The target was a peptidase inhibitor family I36 protein from Allokutzneria.

Target sequence: MRKQATVLGLTTALAAIALATPATASAAAGFEGCDTYTNGTVCARVNATSVEVRYQKTGGSTANTTFGYRYGNLYYTGPTVSIAVGKTVTKKMPLTRKPGTILQGIVASAGTEISHGLKTMYIRT

Starting antibody Fv, with heavy and light chains each numbered sequentially: VH: QVQLVQSGAEVKKPGSSVKVSCKASGYLSRSGLQHWVRQAPGQGLEWIGYIIPKYGSTEYNQKFKDKATITADESTNTAYMELSSLRSEDTAVYYCARGDPVNTYWGQGTLVTVSS VL: DIQMTQSPSTLSASVGDRVTITCSASSSILAAHWYQQKPGKAPKLLIYTTDYLQSGVPARFSGSGSGTEFTLTISSLQPDDFATYYCHQDMNVPYTFGQGTKVEVK

Structure prediction before any mutation:
Amino acid sequence: MRKQATVLGLTTALAAIALATPATASAAAGFEGCDTYTNGTVCARVNATSVEVRYQKTGGSTANTTFGYRYGNLYYTGPTVSIAVGKTVTKKMPLTRKPGTILQGIVASAGTEISHGLKTMYIRT
Amino acid sequence: QVQLVQSGAEVKKPGSSVKVSCKASGYLSRSGLQHWVRQAPGQGLEWIGYIIPKYGSTEYNQKFKDKATITADESTNTAYMELSSLRSEDTAVYYCARGDPVNTYWGQGTLVTVSS
Amino acid sequence: DIQMTQSPSTLSASVGDRVTITCSASSSILAAHWYQQKPGKAPKLLIYTTDYLQSGVPARFSGSGSGTEFTLTISSLQPDDFATYYCHQDMNVPYTFGQGTKVEVK
């Protein structure tokens, strides 16, 4: 399990050997909270009634990937899709906004509960 | 109106175990986190762990990993926490808590007293 | 683990006083929450995500801060406000509370 104690762009994790460069995907598409892991980068974009979670897969093998998010004390589990290396997939999921509540976008391997997935940095909504 | 109602106070001997229940009435999201928090007499609050009732997945404070077992029965909207190998330092009020930043619900607390 | 350290541990004050309680996190966190607890009662959420007032909480309560330093302020202390206050973080497991600040009658 990876801890995220730091906000404001500090790289907090070297999962095994990974070097994180979280800013790249956020700047490209209005996505934010980007965090980079061994096999890909996860980002999120928060809209009025939805959240979009984007996963750019850069390593590993083709895998069934479940999209979701954490919003305060709630976890939402969204769709599962197969993603090949070199592909970027975005999934839009419904969100009821509560002012000030913290969000993380999440991707997890199929069979892994969303709470244990790879997470964006914290996003203040 | 959501309420969390906990089982009654317990007096236990060292070495035994206790199972505290927390029943939710009213509507609560099944994807919500249900927490357990303890407060020893005259002391502050300590987070023990949570369960996500929809999934049965748990997260524990490492301090309590070998002490507490958190489970839930979604069909009855009841969460449980079992404390094993009780010692006198386990004497505390144990709270269940559930909700989100807007809706915070706490049980009334369950006093567990461990005495020789 | 992120330690939350409150100051002061005990605060003597009179009705009408401006009360300030601080909370220091051992490493940077996005936000802190504030709880009030009276003897024999469960904690009550006052402020969430640093500076959002929980529904039903009087406007004399406010919060501020960022990084490692967070503050709860009561602008004009009322009789109902004598209690113990806890800061809390739920950014990193284990989730942690400050040790508490007892606000008592001067």

Every structure and binding outcome here was computed, and none was measured in an experiment.

The first variant carried heavy Y55→N in CDR-H2, where the tyrosine hydrogen-bonded to target T77. Grafting it onto the starting design, the first incumbent, left the predicted grip about the same, and it was not kept. The shorter asparagine only grazed T77, but contacts appeared elsewhere, including a hydrogen bond from heavy E59 to target H116. These may have offset the loss.

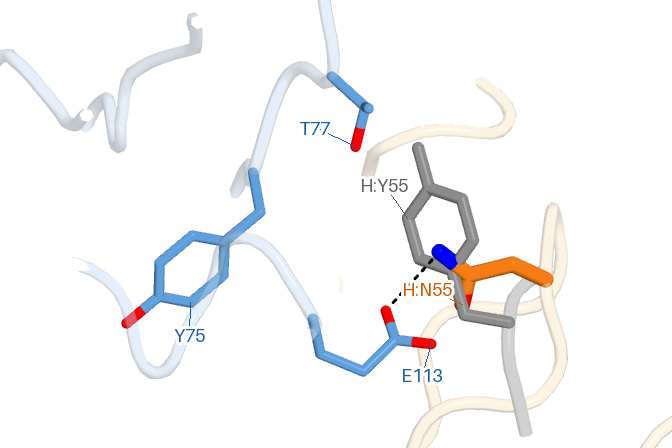
Heavy Y55→N beside target Y75, T77 and E113, with the old side chain gray, the new one orange and target residues blue. Only one of the repeated predictions is pictured each time, with dashes for its possible hydrogen bonds; the text goes by what most predictions agree on, which may be fewer bonds.

Light Y52→V replaced a CDR-L2 ring that rested against target P99 and G100. The modelled complex bound far less tightly than the incumbent. No reliable binding arrangement emerged. Proline and glycine offer a shallow surface that suits a flat ring, and short, branched valine probably could not cover it.

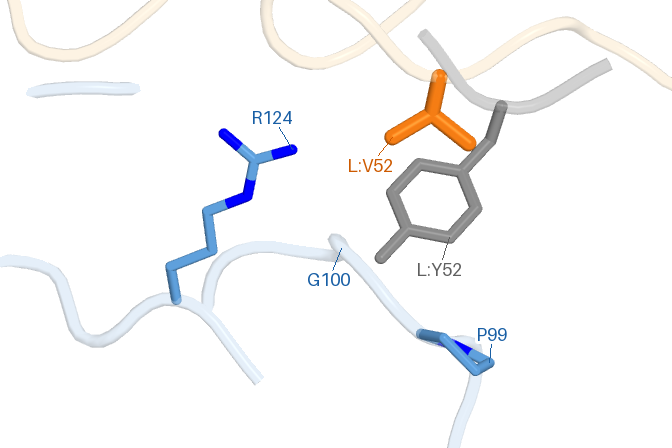
Light Y52→V with target P99, G100 and R124.

Light S28→T altered a CDR-L1 serine that had no lasting contact with the target. Predicted recognition continued essentially unaltered, and the incumbent stayed. Threonine also remained clear of the target. Light Y48 and Q54 picked up target K98 while heavy G99 lost its hydrogen bond to target N73, with no evident net benefit.

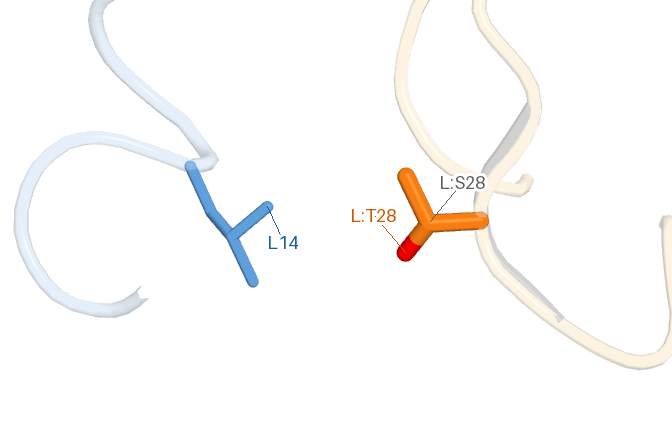
Light S28→T near target L14, with the old binder laid onto the new pose.

Heavy E59→W was examined next, at a CDR-H2 glutamate that brushed target H116. The predicted call was a large reduction in binding. The variant could not be placed on the target with confidence. A bulky indole may not have fitted where a flexible acid had been, so a faint contact was no guarantee of spare room.

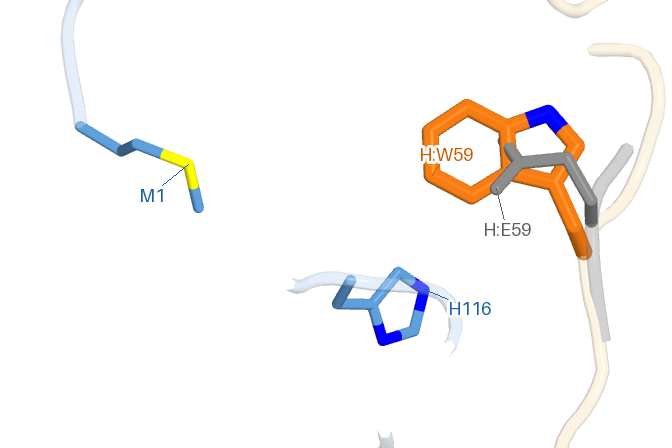
Heavy E59→W with target M1 and H116.

Light S27→R changed another CDR-L1 serine that stood apart from the target. Grafting it onto the incumbent made little difference to the computed grip, and it was set aside. Despite its length and charge, arginine found no stable partner. Light Y48 and Q54 again engaged target K98, again without improving the outcome.

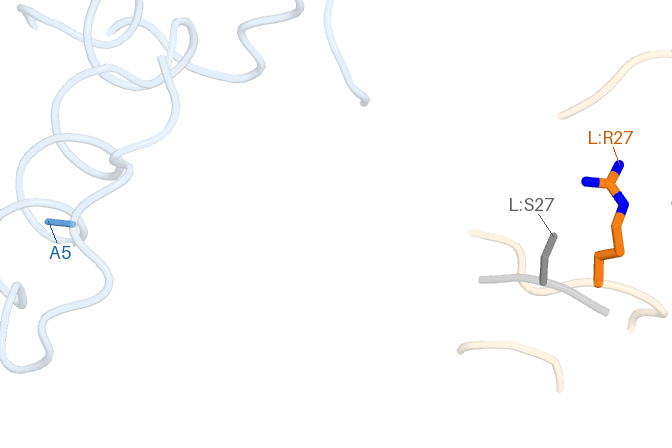
Light S27→R near target A5.

The next variant combined heavy G32→L, heavy L33→N and light M91→V. In CDR-H1, G32 grazed target N73 and L74, while L33 paired its backbone with target N73 and lay against N73 and Y75. In CDR-L3, M91 leaned on target Y122 and hydrogen-bonded to it through the backbone. This complex was predicted to bind much more weakly than the incumbent. It had no dependable pose. Crowding at the glycine, lost hydrophobic cover at heavy 33 and shorter reach at light 91 were all plausible causes, but none was isolated.

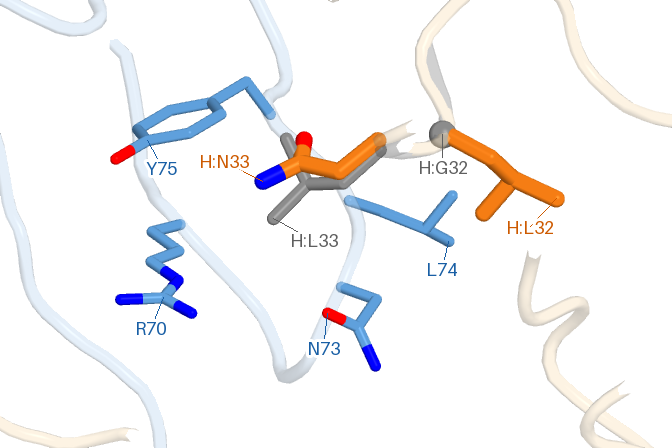
Heavy L33→N and G32→L with target R70, N73, L74 and Y75, the variant laid onto the earlier design's pose.

Heavy S57→A removed a CDR-H2 hydroxyl at a position hydrogen-bonded to target E113. Modelled recognition was about as good as before, so the serine stayed. Alanine still nestled against E113, which suggested that a small residue could do without the hydrogen bond.

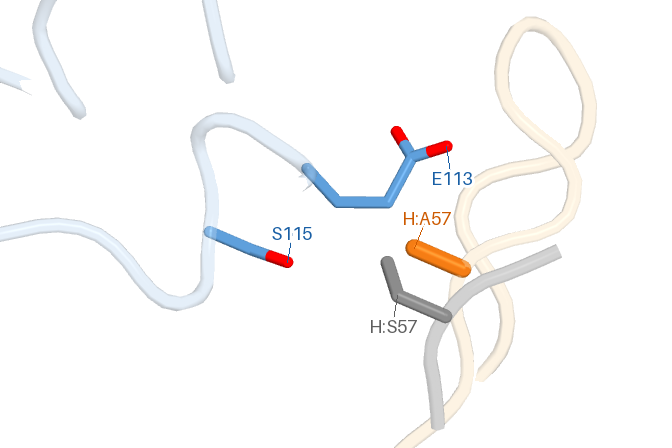
Heavy S57→A with target E113 and S115.

Light T49→D replaced a CDR-L2 threonine that hydrogen-bonded to the backbone of target G100 and fitted against G100 and I102. The prediction was sharply reduced binding. No trustworthy complex was obtained. Aspartate probably suffered from bringing a charge against a hydrophobic side chain, and it lacked threonine's methyl group and hydrogen-bond donor.

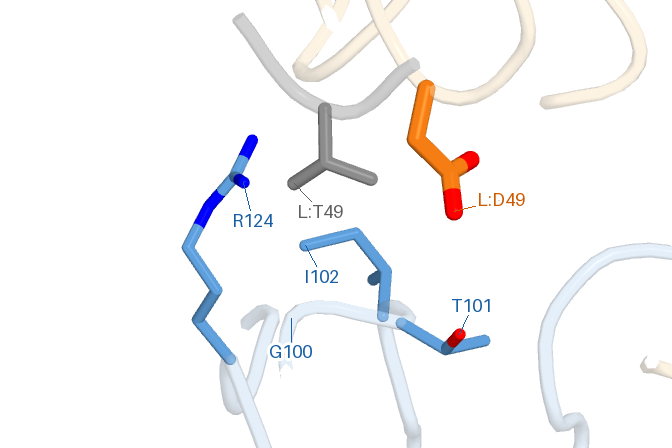
Light T49→D with target G100, T101, I102 and R124.

Light S27→K returned to the CDR-L1 serine that lay out of contact. Grafting lysine onto the incumbent left its predicted grip much as it was, and the substitution was dropped. Like arginine, lysine formed no persistent contact, so positive charge here apparently had nothing to act on.

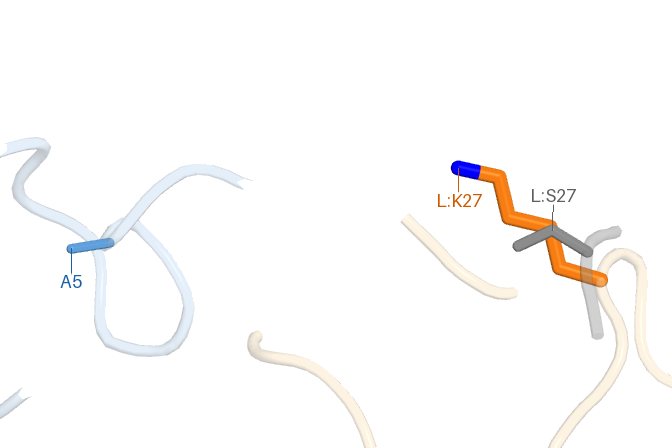
Light S27→K near target A5.

Heavy S31→R, heavy P101→E and light L30→Y were made together. S31, in CDR-H1, lay against target Y75 and hydrogen-bonded to its backbone. P101, in CDR-H3, touched target T101. L30, in CDR-L1, met target I102 and Y122 and made a backbone hydrogen bond to target R124. The modelled complex bound more tightly and became the incumbent, with all three substitutions carried forward.

Heavy R31 kept the backbone pairing with target Y75 and extended to Y76. Heavy E101 lay along target Y71, L74 and K98, and its backbone hydrogen-bonded to target T101. Light Y30 covered target I102, Y122 and R124 and hydrogen-bonded to the R124 backbone. Nearby, heavy S29 reached target L74 and heavy Y55 engaged target Y75, while heavy S57 and G99 lost hydrogen bonds. Larger side chains covering more surface likely explained the gain, although no single substitution could be credited.

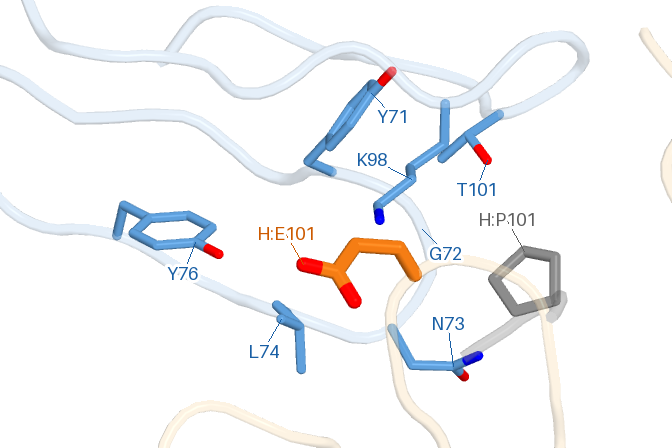
Heavy P101→E among target Y71, L74, Y76, K98 and T101, with the old binder laid onto the new pose.

Light Y48→F took the hydroxyl from a framework tyrosine that now sat against target G100. Predicted recognition hardly changed, and the incumbent held. Phenylalanine contacted target I102 instead. Light Y30 traded its I102 and R124 backbone contacts for hydrogen bonds to target K3 and D35, light T49 lost its bond to target G100, and heavy N103 gained one to target N73. These changes seemed to cancel.

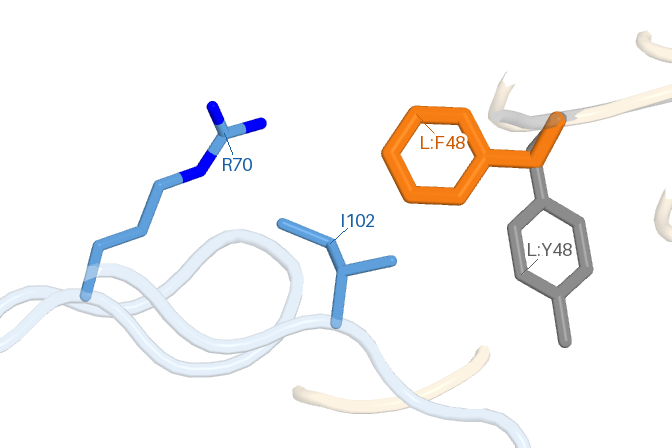
Light Y48→F with target R70 and I102, the old binder laid onto the new pose.

Heavy L33→M changed the CDR-H1 leucine that paired with the target N73 backbone and lay against N73 and Y75. The computed call was enhanced binding, and this variant became the incumbent. Methionine preserved those contacts, and the backbone of heavy N103 gained a hydrogen bond to target N73. An unbranched, flexible hydrophobic chain may have settled more easily into the site, though its own contacts did not show why.

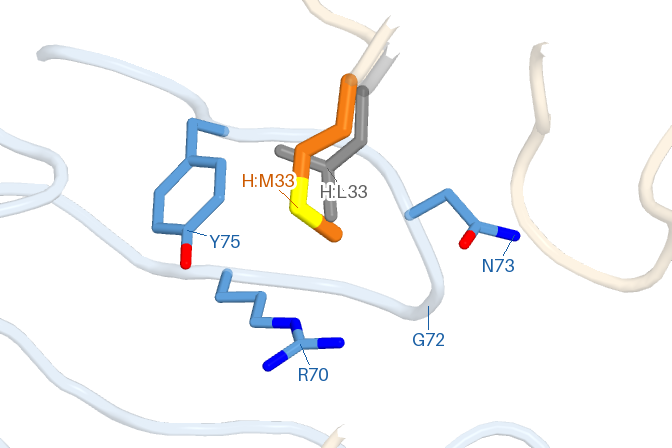
Heavy L33→M with target R70, G72, N73 and Y75.

Light Y95→F altered a CDR-L3 tyrosine that had hydrogen-bonded to target R70 at the start but now only skimmed R70 and Y75. Grafting it onto the incumbent left the expected grip about equal, and it was not adopted. Phenylalanine made no sustained target contact, so the hydroxyl was probably contributing little by this stage.

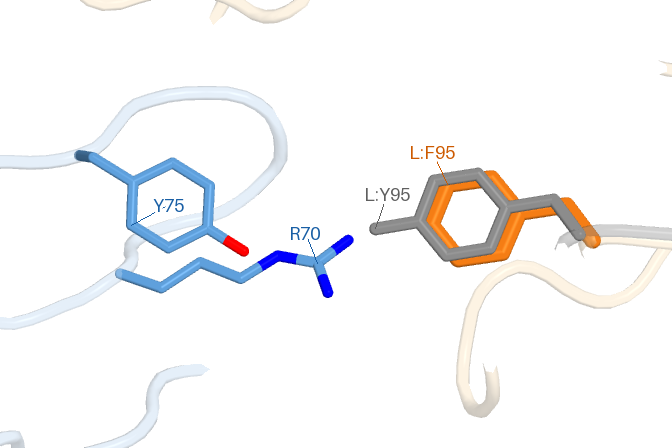
Light Y95→F with target R70 and Y75.

Light A32→I enlarged a CDR-L1 alanine that had no regular contact with the target. The complex was predicted to bind more tightly, and it took over as the incumbent. Isoleucine stayed out of contact too, so the interface did not explain the gain. It may have filled space within the antibody and steadied neighboring loops.

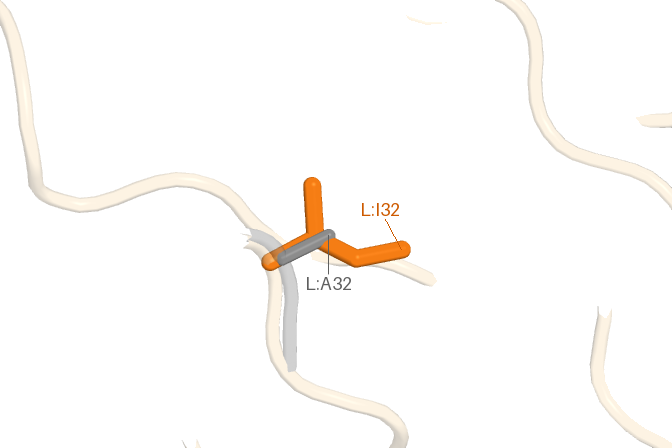
Light A32→I, with the old binder laid onto the new pose and no target residue close enough to be drawn.

Heavy G32→N, light Y30→W and light Y52→E formed the next variant. The glycine grazed target N73 and L74. Light Y30 covered target I102, Y122 and R124 and bonded to the R124 backbone, while light Y52 lay over target P99, G100 and R124. Modelled recognition deteriorated greatly, and the variant was discarded. The pose shifted, leaving asparagine and glutamate without stable contacts and tryptophan just brushing target K3. Heavy S29, R31 and Y55 also lost contacts with target L74 or Y75. Removing the light Y52 ring was a likely contributor, given the valine result, but the other substitutions could also have been responsible.

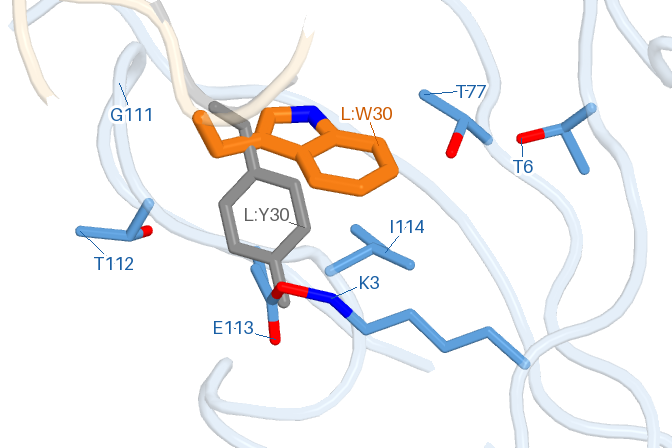
Light Y30→W with target K3, T6, T77 and G111 to I114, the old binder laid onto the new pose.

Heavy S57→H replaced the CDR-H2 serine, which by then touched target E113 and hydrogen-bonded to E113 and S115. The predicted call was reduced binding, and the incumbent remained. Histidine pressed against target E113 and I114 without either hydrogen bond, although heavy Y55 gained bonds to target T77. Since alanine had been tolerated in an earlier background, the ring's bulk may have mattered as much as the missing hydroxyl.

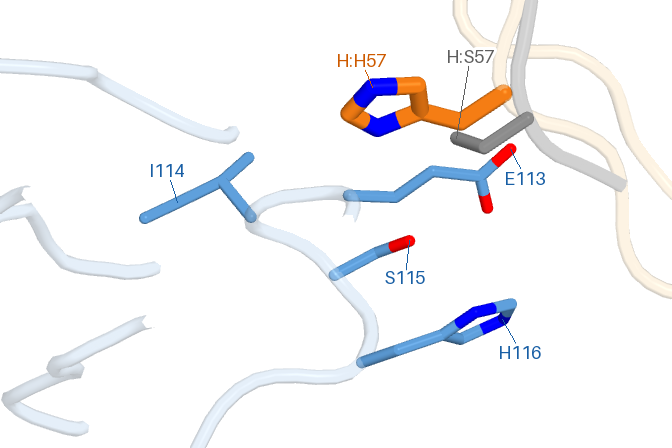
Heavy S57→H with target E113, I114, S115 and H116.

The best design carried heavy S31→R, L33→M and P101→E with light L30→Y and A32→I. It had a confidently modelled interface and was predicted to bind far better than the start.

Final sequence: VH: QVQLVQSGAEVKKPGSSVKVSCKASGYLSRRGMQHWVRQAPGQGLEWIGYIIPKYGSTEYNQKFKDKATITADESTNTAYMELSSLRSEDTAVYYCARGDEVNTYWGQGTLVTVSS VL: DIQMTQSPSTLSASVGDRVTITCSASSSIYAIHWYQQKPGKAPKLLIYTTDYLQSGVPARFSGSGSGTEFTLTISSLQPDDFATYYCHQDMNVPYTFGQGTKVEVK

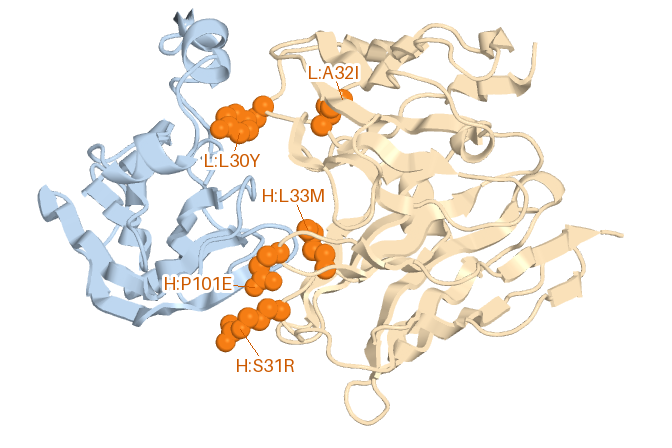
The whole final complex, with the target pale blue, the binder pale orange and side chains that differ from the start as orange spheres.

The predictions favored a heavy chain that paired its backbone with target N73 and Y75 and covered the neighboring side chains. Flexible, hydrophobic methionine suited heavy 33. Long side chains at heavy 31 and 101 reached target Y71, L74, Y76 and K98, though they were supported only as a set with light Y30. Beside target E113 and S115, a small residue at heavy 57 was preferred.

On the light chain, the predictions favored tyrosine at 52 over target P99 and G100, and small, neutral threonine at 49 against target G100 and I102. Light Y30 and M91 covered target I102 and Y122, and a larger hydrophobic residue at light 32 helped without touching the target. Light D51 and D90 formed modelled salt bridges to target R124 and R70, respectively, but were never varied.

The substitutions tried at light 27, 28, 48 and 95 and heavy 55 offered no predicted gain. The models argued against losing the ring at light 52, placing an acid at light 49, or adding bulky rings at heavy 57 or 59. Less certainly, since it was only tried in combinations, they also argued against replacing heavy G32.